Designing a minibinder against a Holliday junction resolvase

The binder covers a surface formed by one face of a helix, a neighbouring strand and nearby loops, where nonpolar side chains mingle with charged and polar ones. This surface belongs to a Holliday junction resolvase from Bacillales, and the binder is a helical protein of 67 residues. Every structure and outcome here is computed, with no binding measurement behind it.

Target: MNQIAFEIVGQPVAQGRPRAGKSFTGKTVLYDPAKSRDFKQYVKLVASQHKPQELIQGPIHLELTFYQPTPKKYQTRPKQELIAAGLLLPTTKPDVDNLAKGVKDGLFKVIWQDDSQVVSITVKKLYSMTPRVDVLISY

Starting binder: QEEEEEEEDEKVKKFMLKILEKMEKKSKNPDNREILKAFRNFFKRQPNVKVAYRMFLQVLQILLQQQ

Co-folded model of the target and the binder:
């Protein structure tokens, strides 16, 4: 089993709902919100440092841990101990599936050839004083 | 005391933003300029300067390795 592991530092951004707008010629087009697009470009940039010699062609197991910024009210020592023990977890937006979509879109054609190769995905949402995404790709 | 730290943090973040803007403008590769613009916008939205600093260092390392 081969593994690629890295972190994407910064507060993760979930995939937002595509928006409708007009092209220069007046044609209706769908586009990503700026925050989603910017984050995906950042994901691609970080992932480019871990690009395999050839894009992965076989089955992929993807594990993503999203670290949300710890709210000020939870930055006390007792709350930090609960967070470290996995007992105080983020239960507000963004949703883990939308978070995962943003990262997967950034890894597509950088790490693997086709999203259909992802045969399993594990996604967690936690708090941290260092917001980030921990990415583990097993193939 | 907290107000003074917040003012210093904001100055540090503005300095990093100026560096990113200069790198964006100096880049001759249009793909790199687009990536740097996206990163600068994402970086600007990070409220915690310590997190922003780590992001800045990560991107700087990537760009230096591309020389």
């Amino acid at each position: 089993m081969n593994q690629i592991a890295f972190e994407i530092v910064g507060q993760p951004v979930a995939q937002g709902r595509p928006r409708a707008g007009k092209s220069f010629t007046g044609k209706t087009v769908l586009y990503d919100p700026a925050k989603s697009r910017d984050f995906k470009q950042y994901v691609k940039l970080v992932a480019s440092q871990h690009k395999p010699q050839e894009l992965i062609q076989g089955p992929i197991h993807l594990e993503l841990t999203f670290y949300q910024p710890t709210p000020k009210k939870y930055q006390t020592r007792p709350k930090q101990e609960l967070i470290a023990a996995g007992l105080l977890l983020p239960t507000t937006k963004p949703d883990v599936d939308n978070l995962a979509k943003g990262v997967k879109d950034g890894l597509f054609k950088v790490i693997w050839q086709d999203d259909s190769q992802v045969v399993s995905i594990t996604v967690k949402k936690l708090y941290s004083m260092t917001p980030r995404v921990d990415v583990l790709i097993s193939y | 005391q907290e107000e003074e730290e917040e003012e210093e943090d904001e100055k540090v973040k503005k300095f990093m933003l100026k560096i990113l803007e200069k790198m964006e403008k100096k880049s001759k590769n249009p793909d790199n300029r687009e990536i740097l613009k996206a990163f600068r916008n994402f970086f600007k939205r990070q409220p915690n300067v310590k997190v922003a600093y780590r992001m800045f260092l990560q991107v700087l390392q990537i760009l230096l390795q591309q020389q």

Each round makes replacements in the working design, the best binder so far, and is judged against it.

1. Problem: Is predicted binding preserved, improved or reduced following p.Phe39Tyr + p.Gln58Ile? Solution: Reduced. Binder position 39, in the second helix, rests against target Tyr42 either way. In the third helix, Gln58 hydrogen-bonds to target Tyr42 and the backbone of target Glu7, whereas isoleucine only leans on target Val9. Losing those bonds plausibly hurts, though the tyrosine may contribute.

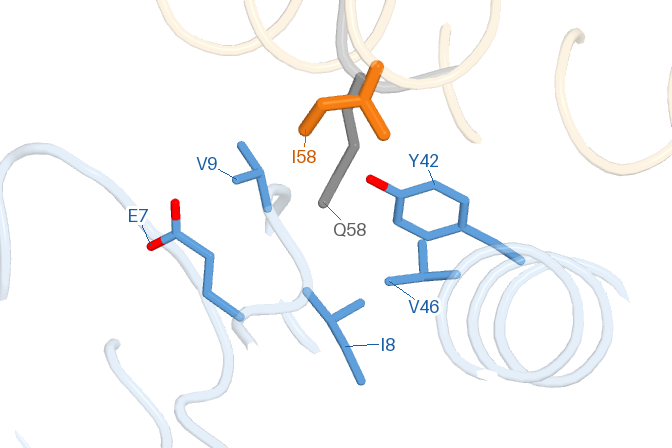
The p.Gln58Ile replacement near target Glu7, Val9 and Tyr42, with the old side chain gray, the new one orange and target residues blue. Only one of the repeated predictions is pictured each time, with dashes for its possible hydrogen bonds; the discussion ignores those that don't recur across predictions.

2. Problem: Does p.Ala38Val + p.Phe42Tyr reduce the binder's modelled affinity? Solution: Yes, it seems to decrease. In the second helix, Val38 keeps alanine's contacts with target Asp38 and Gln41. The binder's new Tyr42 stays against target Phe39 and Tyr42, trading target Val13 for Gly10 and a hydrogen bond to the Gln11 backbone. That bond may not repay the cost of burying a hydroxyl.

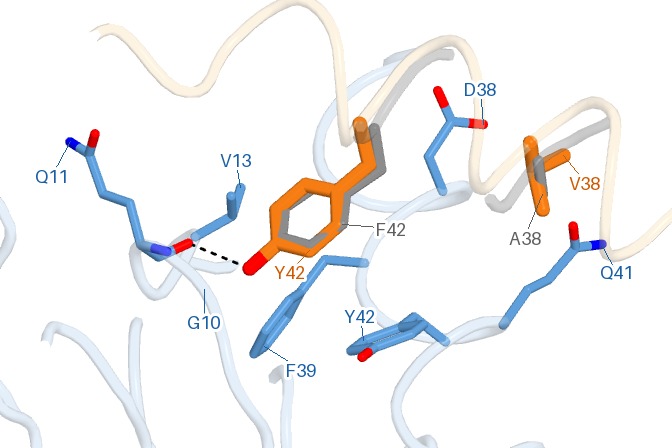
The p.Phe42Tyr and p.Ala38Val replacements beside target Gln11, Asp38, Phe39 and Tyr42.

3. Problem: Is p.Ala38Val + p.Gln65Lys a gain, a loss or neutral for predicted binding? Solution: Neutral, so the working design stands. Binder Val38 keeps target Gln41 and exchanges Asp38 for Leu45, a natural nonpolar partner. Binder position 65, late in the third helix, only grazes target Gln49 with either side chain. Contacts gained and lost elsewhere may cancel.

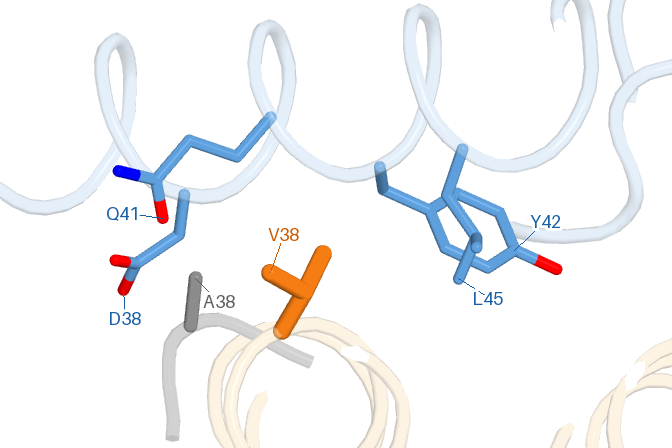
The p.Ala38Val replacement among target Asp38, Gln41 and Leu45.

4. Problem: A basic question, but what is p.Arg54Pro + p.Ile62Leu expected to do to affinity? Solution: Reduce it. Beforehand, binder Arg54 forms a salt bridge with target Glu7, and binder Ile62 nestles against target Leu45, Val46 and Gln49. The variant cannot be placed reliably, so its contacts are unknown. Proline is the likelier cause, since it removes the charge and tends to disrupt helices.

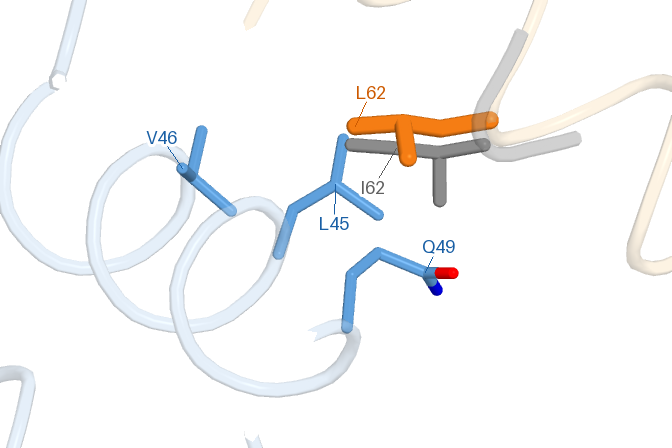
The p.Ile62Leu replacement near target Leu45, Val46 and Gln49.

5. Problem: Does p.Glu2Ile + p.Gln46Arg give a better, worse or equivalent binder in the prediction? Solution: A worse one. Binder Glu2, in the first helix, lies at the fringe of target Lys72, while binder Gln46, in a loop, hydrogen-bonds to the backbone of target Gln11. The variant's position on the target is uncertain. Both replacements make the binder less negative near target lysines, but the cause is unresolved.

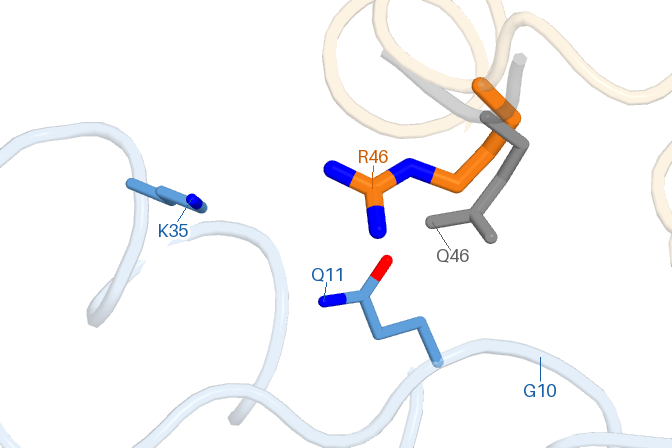
The p.Gln46Arg replacement near target Gly10, Gln11 and Lys35.

6. Problem: Does p.Ala38Val + p.Gln66Asn preserve, improve or reduce computed binding? Solution: It improves it, and both replacements enter the working design. Binder Val38 again reaches target Leu45, while position 66 shifts its faint contact from target Leu45 to Gln49. Binder Asn41 and Arg45 also settle against target Asp38. Valine's added nonpolar surface may help, but round 3 has it without a gain, so it cannot take sole credit.

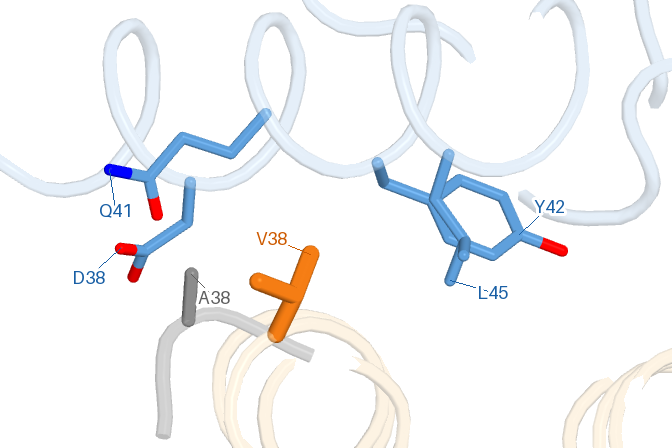
The p.Ala38Val replacement with target Gln41, Tyr42 and Leu45.

7. Problem: Does p.Arg45Lys + p.Pro47His + p.Asn66His reduce predicted affinity? Solution: Yes, sharply. Binder Arg45, in the second helix, lies against target Lys35 and forms a salt bridge with Asp38. The binder's loop residue Pro47 merely brushes target Gln11, as its Asn66 does target Gln49. No dependable arrangement emerges for the variant. Lysine may pair less well than arginine's broad tip, or the loop may need proline's stiffness.

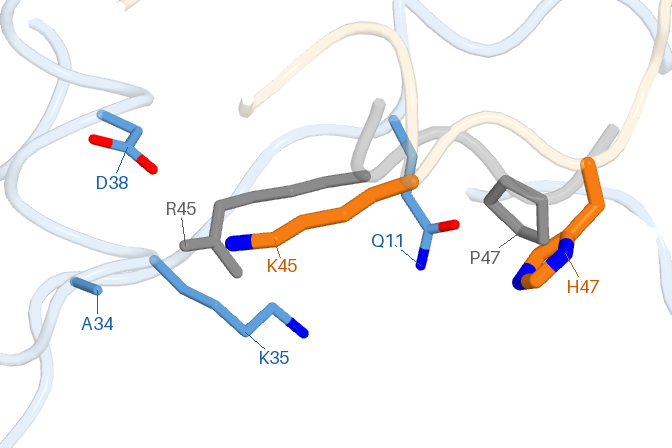
The p.Arg45Lys and p.Pro47His replacements near target Gln11, Lys35 and Asp38.

8. Problem: Label p.Glu2Tyr + p.Asn41Leu as gain, loss or neutral for modelled binding. Solution: A large loss. In the working design, binder Glu2 now forms a salt bridge with target Lys72, whereas tyrosine finds no lasting partner. In the second helix, Asn41 sits against target Asp38, which leucine scarcely reaches. Both replacements remove a polar partner from a target charge, which probably explains the drop.

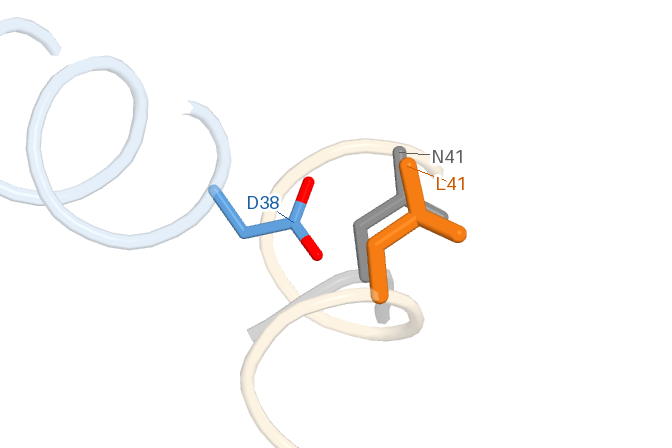
The p.Asn41Leu replacement beside target Asp38.

9. Problem: What does p.Glu34Gln + p.Arg40Met do to predicted affinity? Solution: It raises it, and both are carried forward. Neither of these second-helix positions touches the target consistently, before or after, so contacts do not explain the gain. Removing the two charges might affect the binder's own helix.

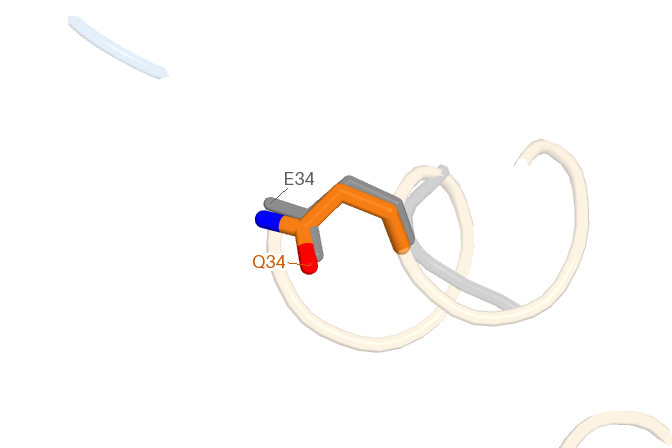
The p.Glu34Gln replacement, with no target residue close enough to be drawn.

10. Problem: Evaluate p.Ile35Phe + p.Val38Ala + p.Phe42Trp: is the modelled binder better, worse or equivalent? Solution: Far worse. In the second helix, Phe35 adds target Gln41 and Tyr42 to isoleucine's contact with Leu45, while Ala38 retreats from the surface. Binder Trp42 trades target Val13 for Asp38, and binder Gln46 loses its bond to the target backbone. The larger rings may disturb the helix's seating, although the loss of valine could also matter.

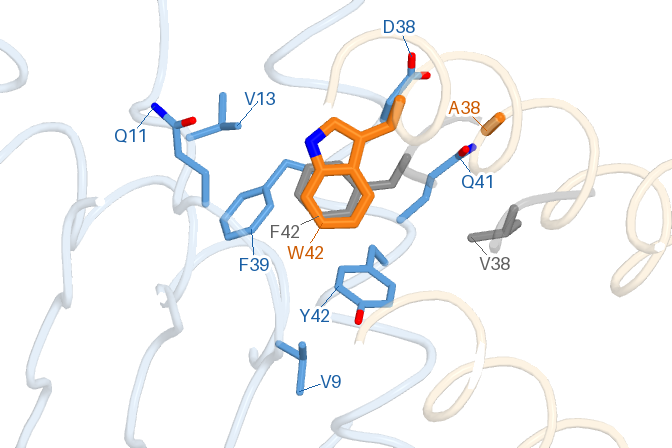
The p.Phe42Trp and p.Val38Ala replacements among target Val13, Asp38, Phe39 and Tyr42.

11. Problem: Is computed binding preserved, improved or reduced following p.Met55Leu + p.Ile62Leu? Solution: Preserved, and neither is adopted. In the third helix, Leu55 keeps methionine's contacts with target Val9 and Tyr42 but loses Gly10. Binder Leu62 keeps target Gln49 and adds Leu45. Similar-sized nonpolar side chains seem acceptable here, which strengthens the suspicion of proline in round 4.

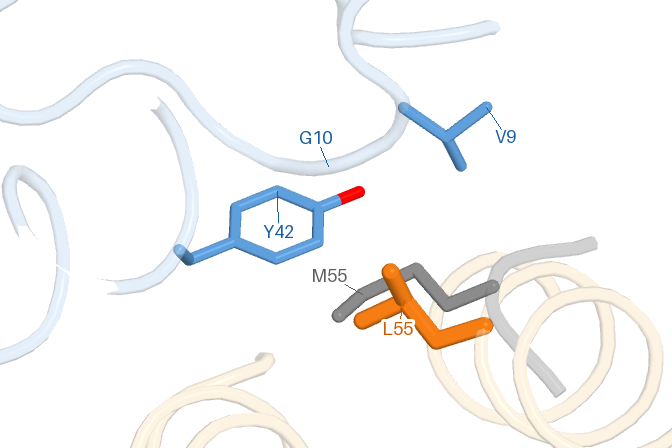
The p.Met55Leu replacement near target Val9, Gly10 and Tyr42.

12. Problem: Does p.Asn41Arg + p.Phe42Met + p.Phe43Ile reduce expected affinity? Solution: No, it seems to increase greatly, and all three join the working design. Binder Arg41 turns a simple contact with target Asp38 into a salt bridge. Binder Met42 keeps target Phe39 and Tyr42 and exchanges Val13 for Asp38, while position 43 stays off the interface. Binder Gln58 gains a hydrogen bond to the target Val9 backbone as binder Gln46 loses its own to Gln11. Charge pairing and methionine's flexibility are plausible reasons, but neither is tested alone.

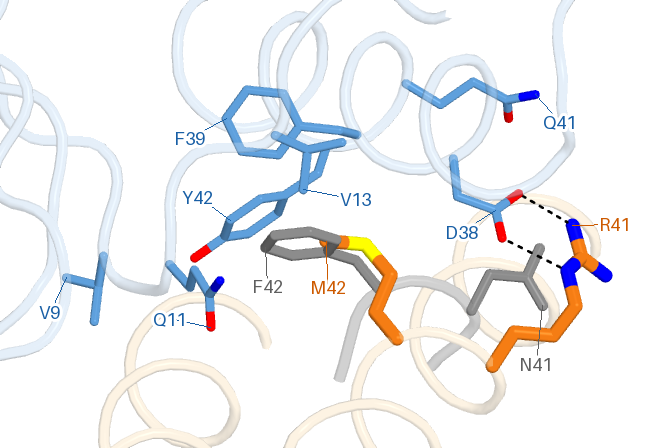
The p.Phe42Met and p.Asn41Arg replacements beside target Asp38, Phe39 and Tyr42.

13. Problem: Is p.Phe15Met + p.Val51Thr a predicted gain, a loss or neutral? Solution: Neutral, leaving the working design unchanged. Binder position 15, in the first helix, has no lasting target contact either way. In the third helix, Thr51 touches target Gly10 and Pro131 just as valine does, probably because their shapes are so alike.

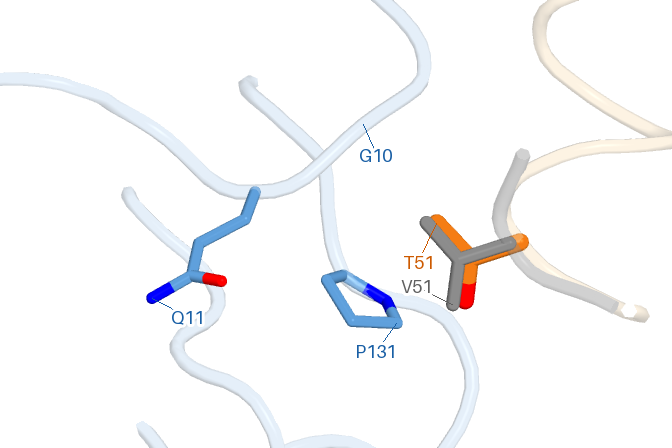
The p.Val51Thr replacement near target Gly10 and Pro131.

14. Problem: What does p.Arg41Tyr + p.Gln58Pro do to computed affinity? Solution: It reduces it greatly. Binder Tyr41 lies against target Lys35 and Asp38 but cannot replace arginine's salt bridge, and the bridge from binder Arg45 also disappears. Binder Pro58 gives up glutamine's hydrogen bonds to target Tyr42 and the Glu7 and Val9 backbone, and may bend its helix. Either replacement could be costly.

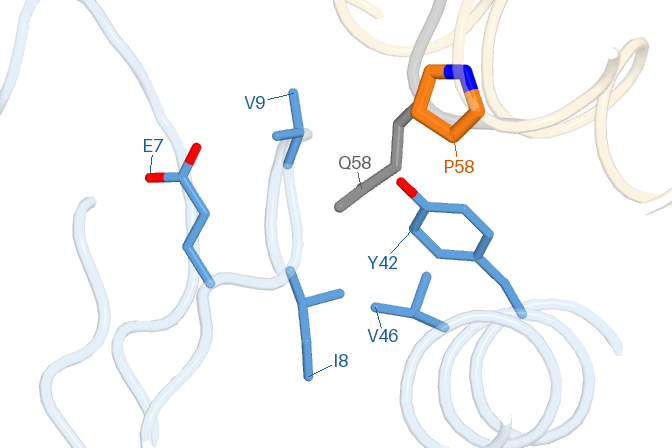
The p.Gln58Pro replacement near target Glu7, Val9 and Tyr42.

15. Problem: Is the p.Phe39Tyr + p.Met42Leu binder predicted to be better, worse or equivalent? Solution: Much worse. Binder Tyr39 presses on target Tyr42 and Leu45, where phenylalanine only skims Tyr42. Binder Leu42 keeps target Asp38 and Tyr42 but loses Phe39. Branched leucine may lack methionine's reach and flexibility, yet the same tyrosine features in round 1's decline, so blame remains uncertain.

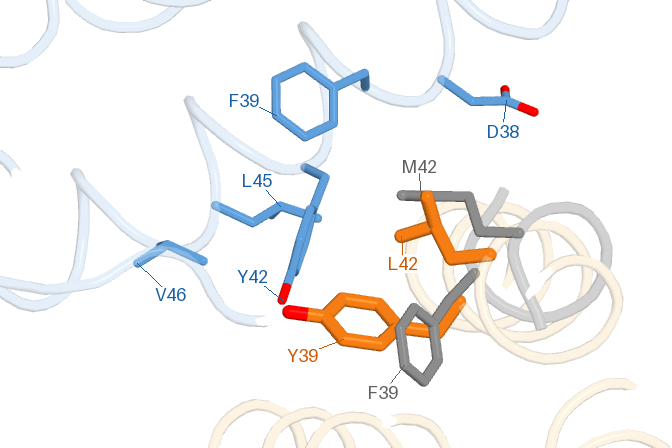
The p.Met42Leu and p.Phe39Tyr replacements among target Asp38, Phe39, Tyr42 and Leu45.

16. Problem: Does p.Arg45Gln + p.Ile62Val preserve, improve or reduce modelled binding? Solution: It reduces it steeply. The binder's uncharged Gln45 loses the salt bridge to target Asp38 and hardly meets Lys35. Its shorter Val62 keeps target Leu45 and Gln49 but misses Val46. Weaker charge pairing and looser packing may both contribute.

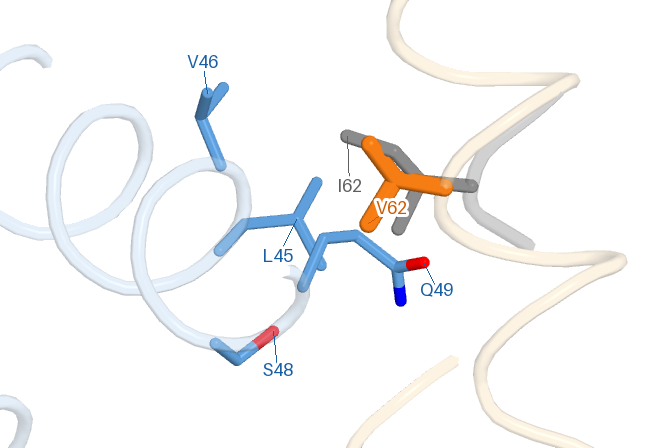
The p.Ile62Val replacement near target Leu45, Val46 and Gln49.

17. Problem: Does p.Gln46Glu + p.Val51Thr reduce predicted affinity? Solution: No, it seems steady, and neither is kept. Binder position 46 now only brushes target Gln11, as glutamine or glutamate, so probably little depends on it. Binder Thr51 keeps target Gly10 and loses Pro131 without apparent cost.

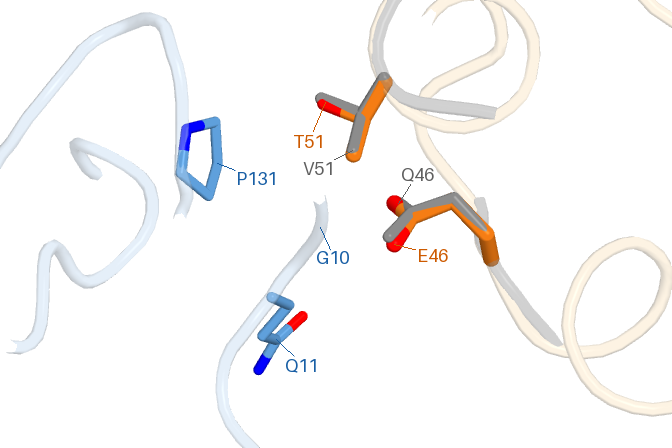
The p.Val51Thr and p.Gln46Glu replacements near target Gly10, Gln11 and Pro131.

The best design comes from round 12 and carries p.Glu34Gln + p.Ala38Val + p.Arg40Met + p.Asn41Arg + p.Phe42Met + p.Phe43Ile + p.Gln66Asn. It is predicted to bind far better than the starting binder, with a confidently modelled interface.

Final binder: QEEEEEEEDEKVKKFMLKILEKMEKKSKNPDNRQILKVFMRMIKRQPNVKVAYRMFLQVLQILLQNQ

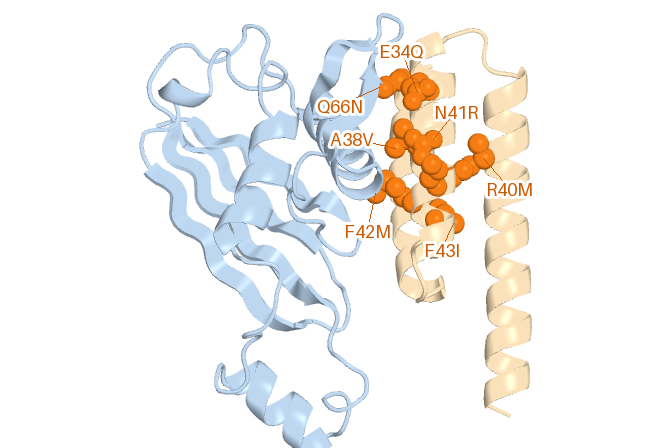
The final complex, with the target pale blue, the binder pale orange and side chains that differ from the start as orange spheres.

What does this target want? Since replacements always come in groups, each preference is an inference. The predictions favor arginines at binder positions 41 and 45, both pairing with target Asp38, and glutamine at 58, hydrogen-bonding to target Tyr42 and the backbone of Glu7 and Val9. They favor a flexible methionine at binder position 42, against target Phe39 and Tyr42.

Around these, they favor medium-sized nonpolar side chains: binder Ile35, Val38, Val59 and Ile62 along the target helix, and Met55 by target Val9. Leucine seems tolerated at binder positions 55 and 62, and threonine at 51. At the margins, binder Arg54 rests on target Thr130 and binder Asn66 hydrogen-bonds to target Gln49.

The predictions discourage proline within the third helix, tyrosine at binder position 39, and tyrosine, tryptophan or leucine at 42. They also discourage nonpolar or aromatic residues at binder positions 2 and 41, and any replacement that sacrifices the bonds made by Arg45 or Gln58.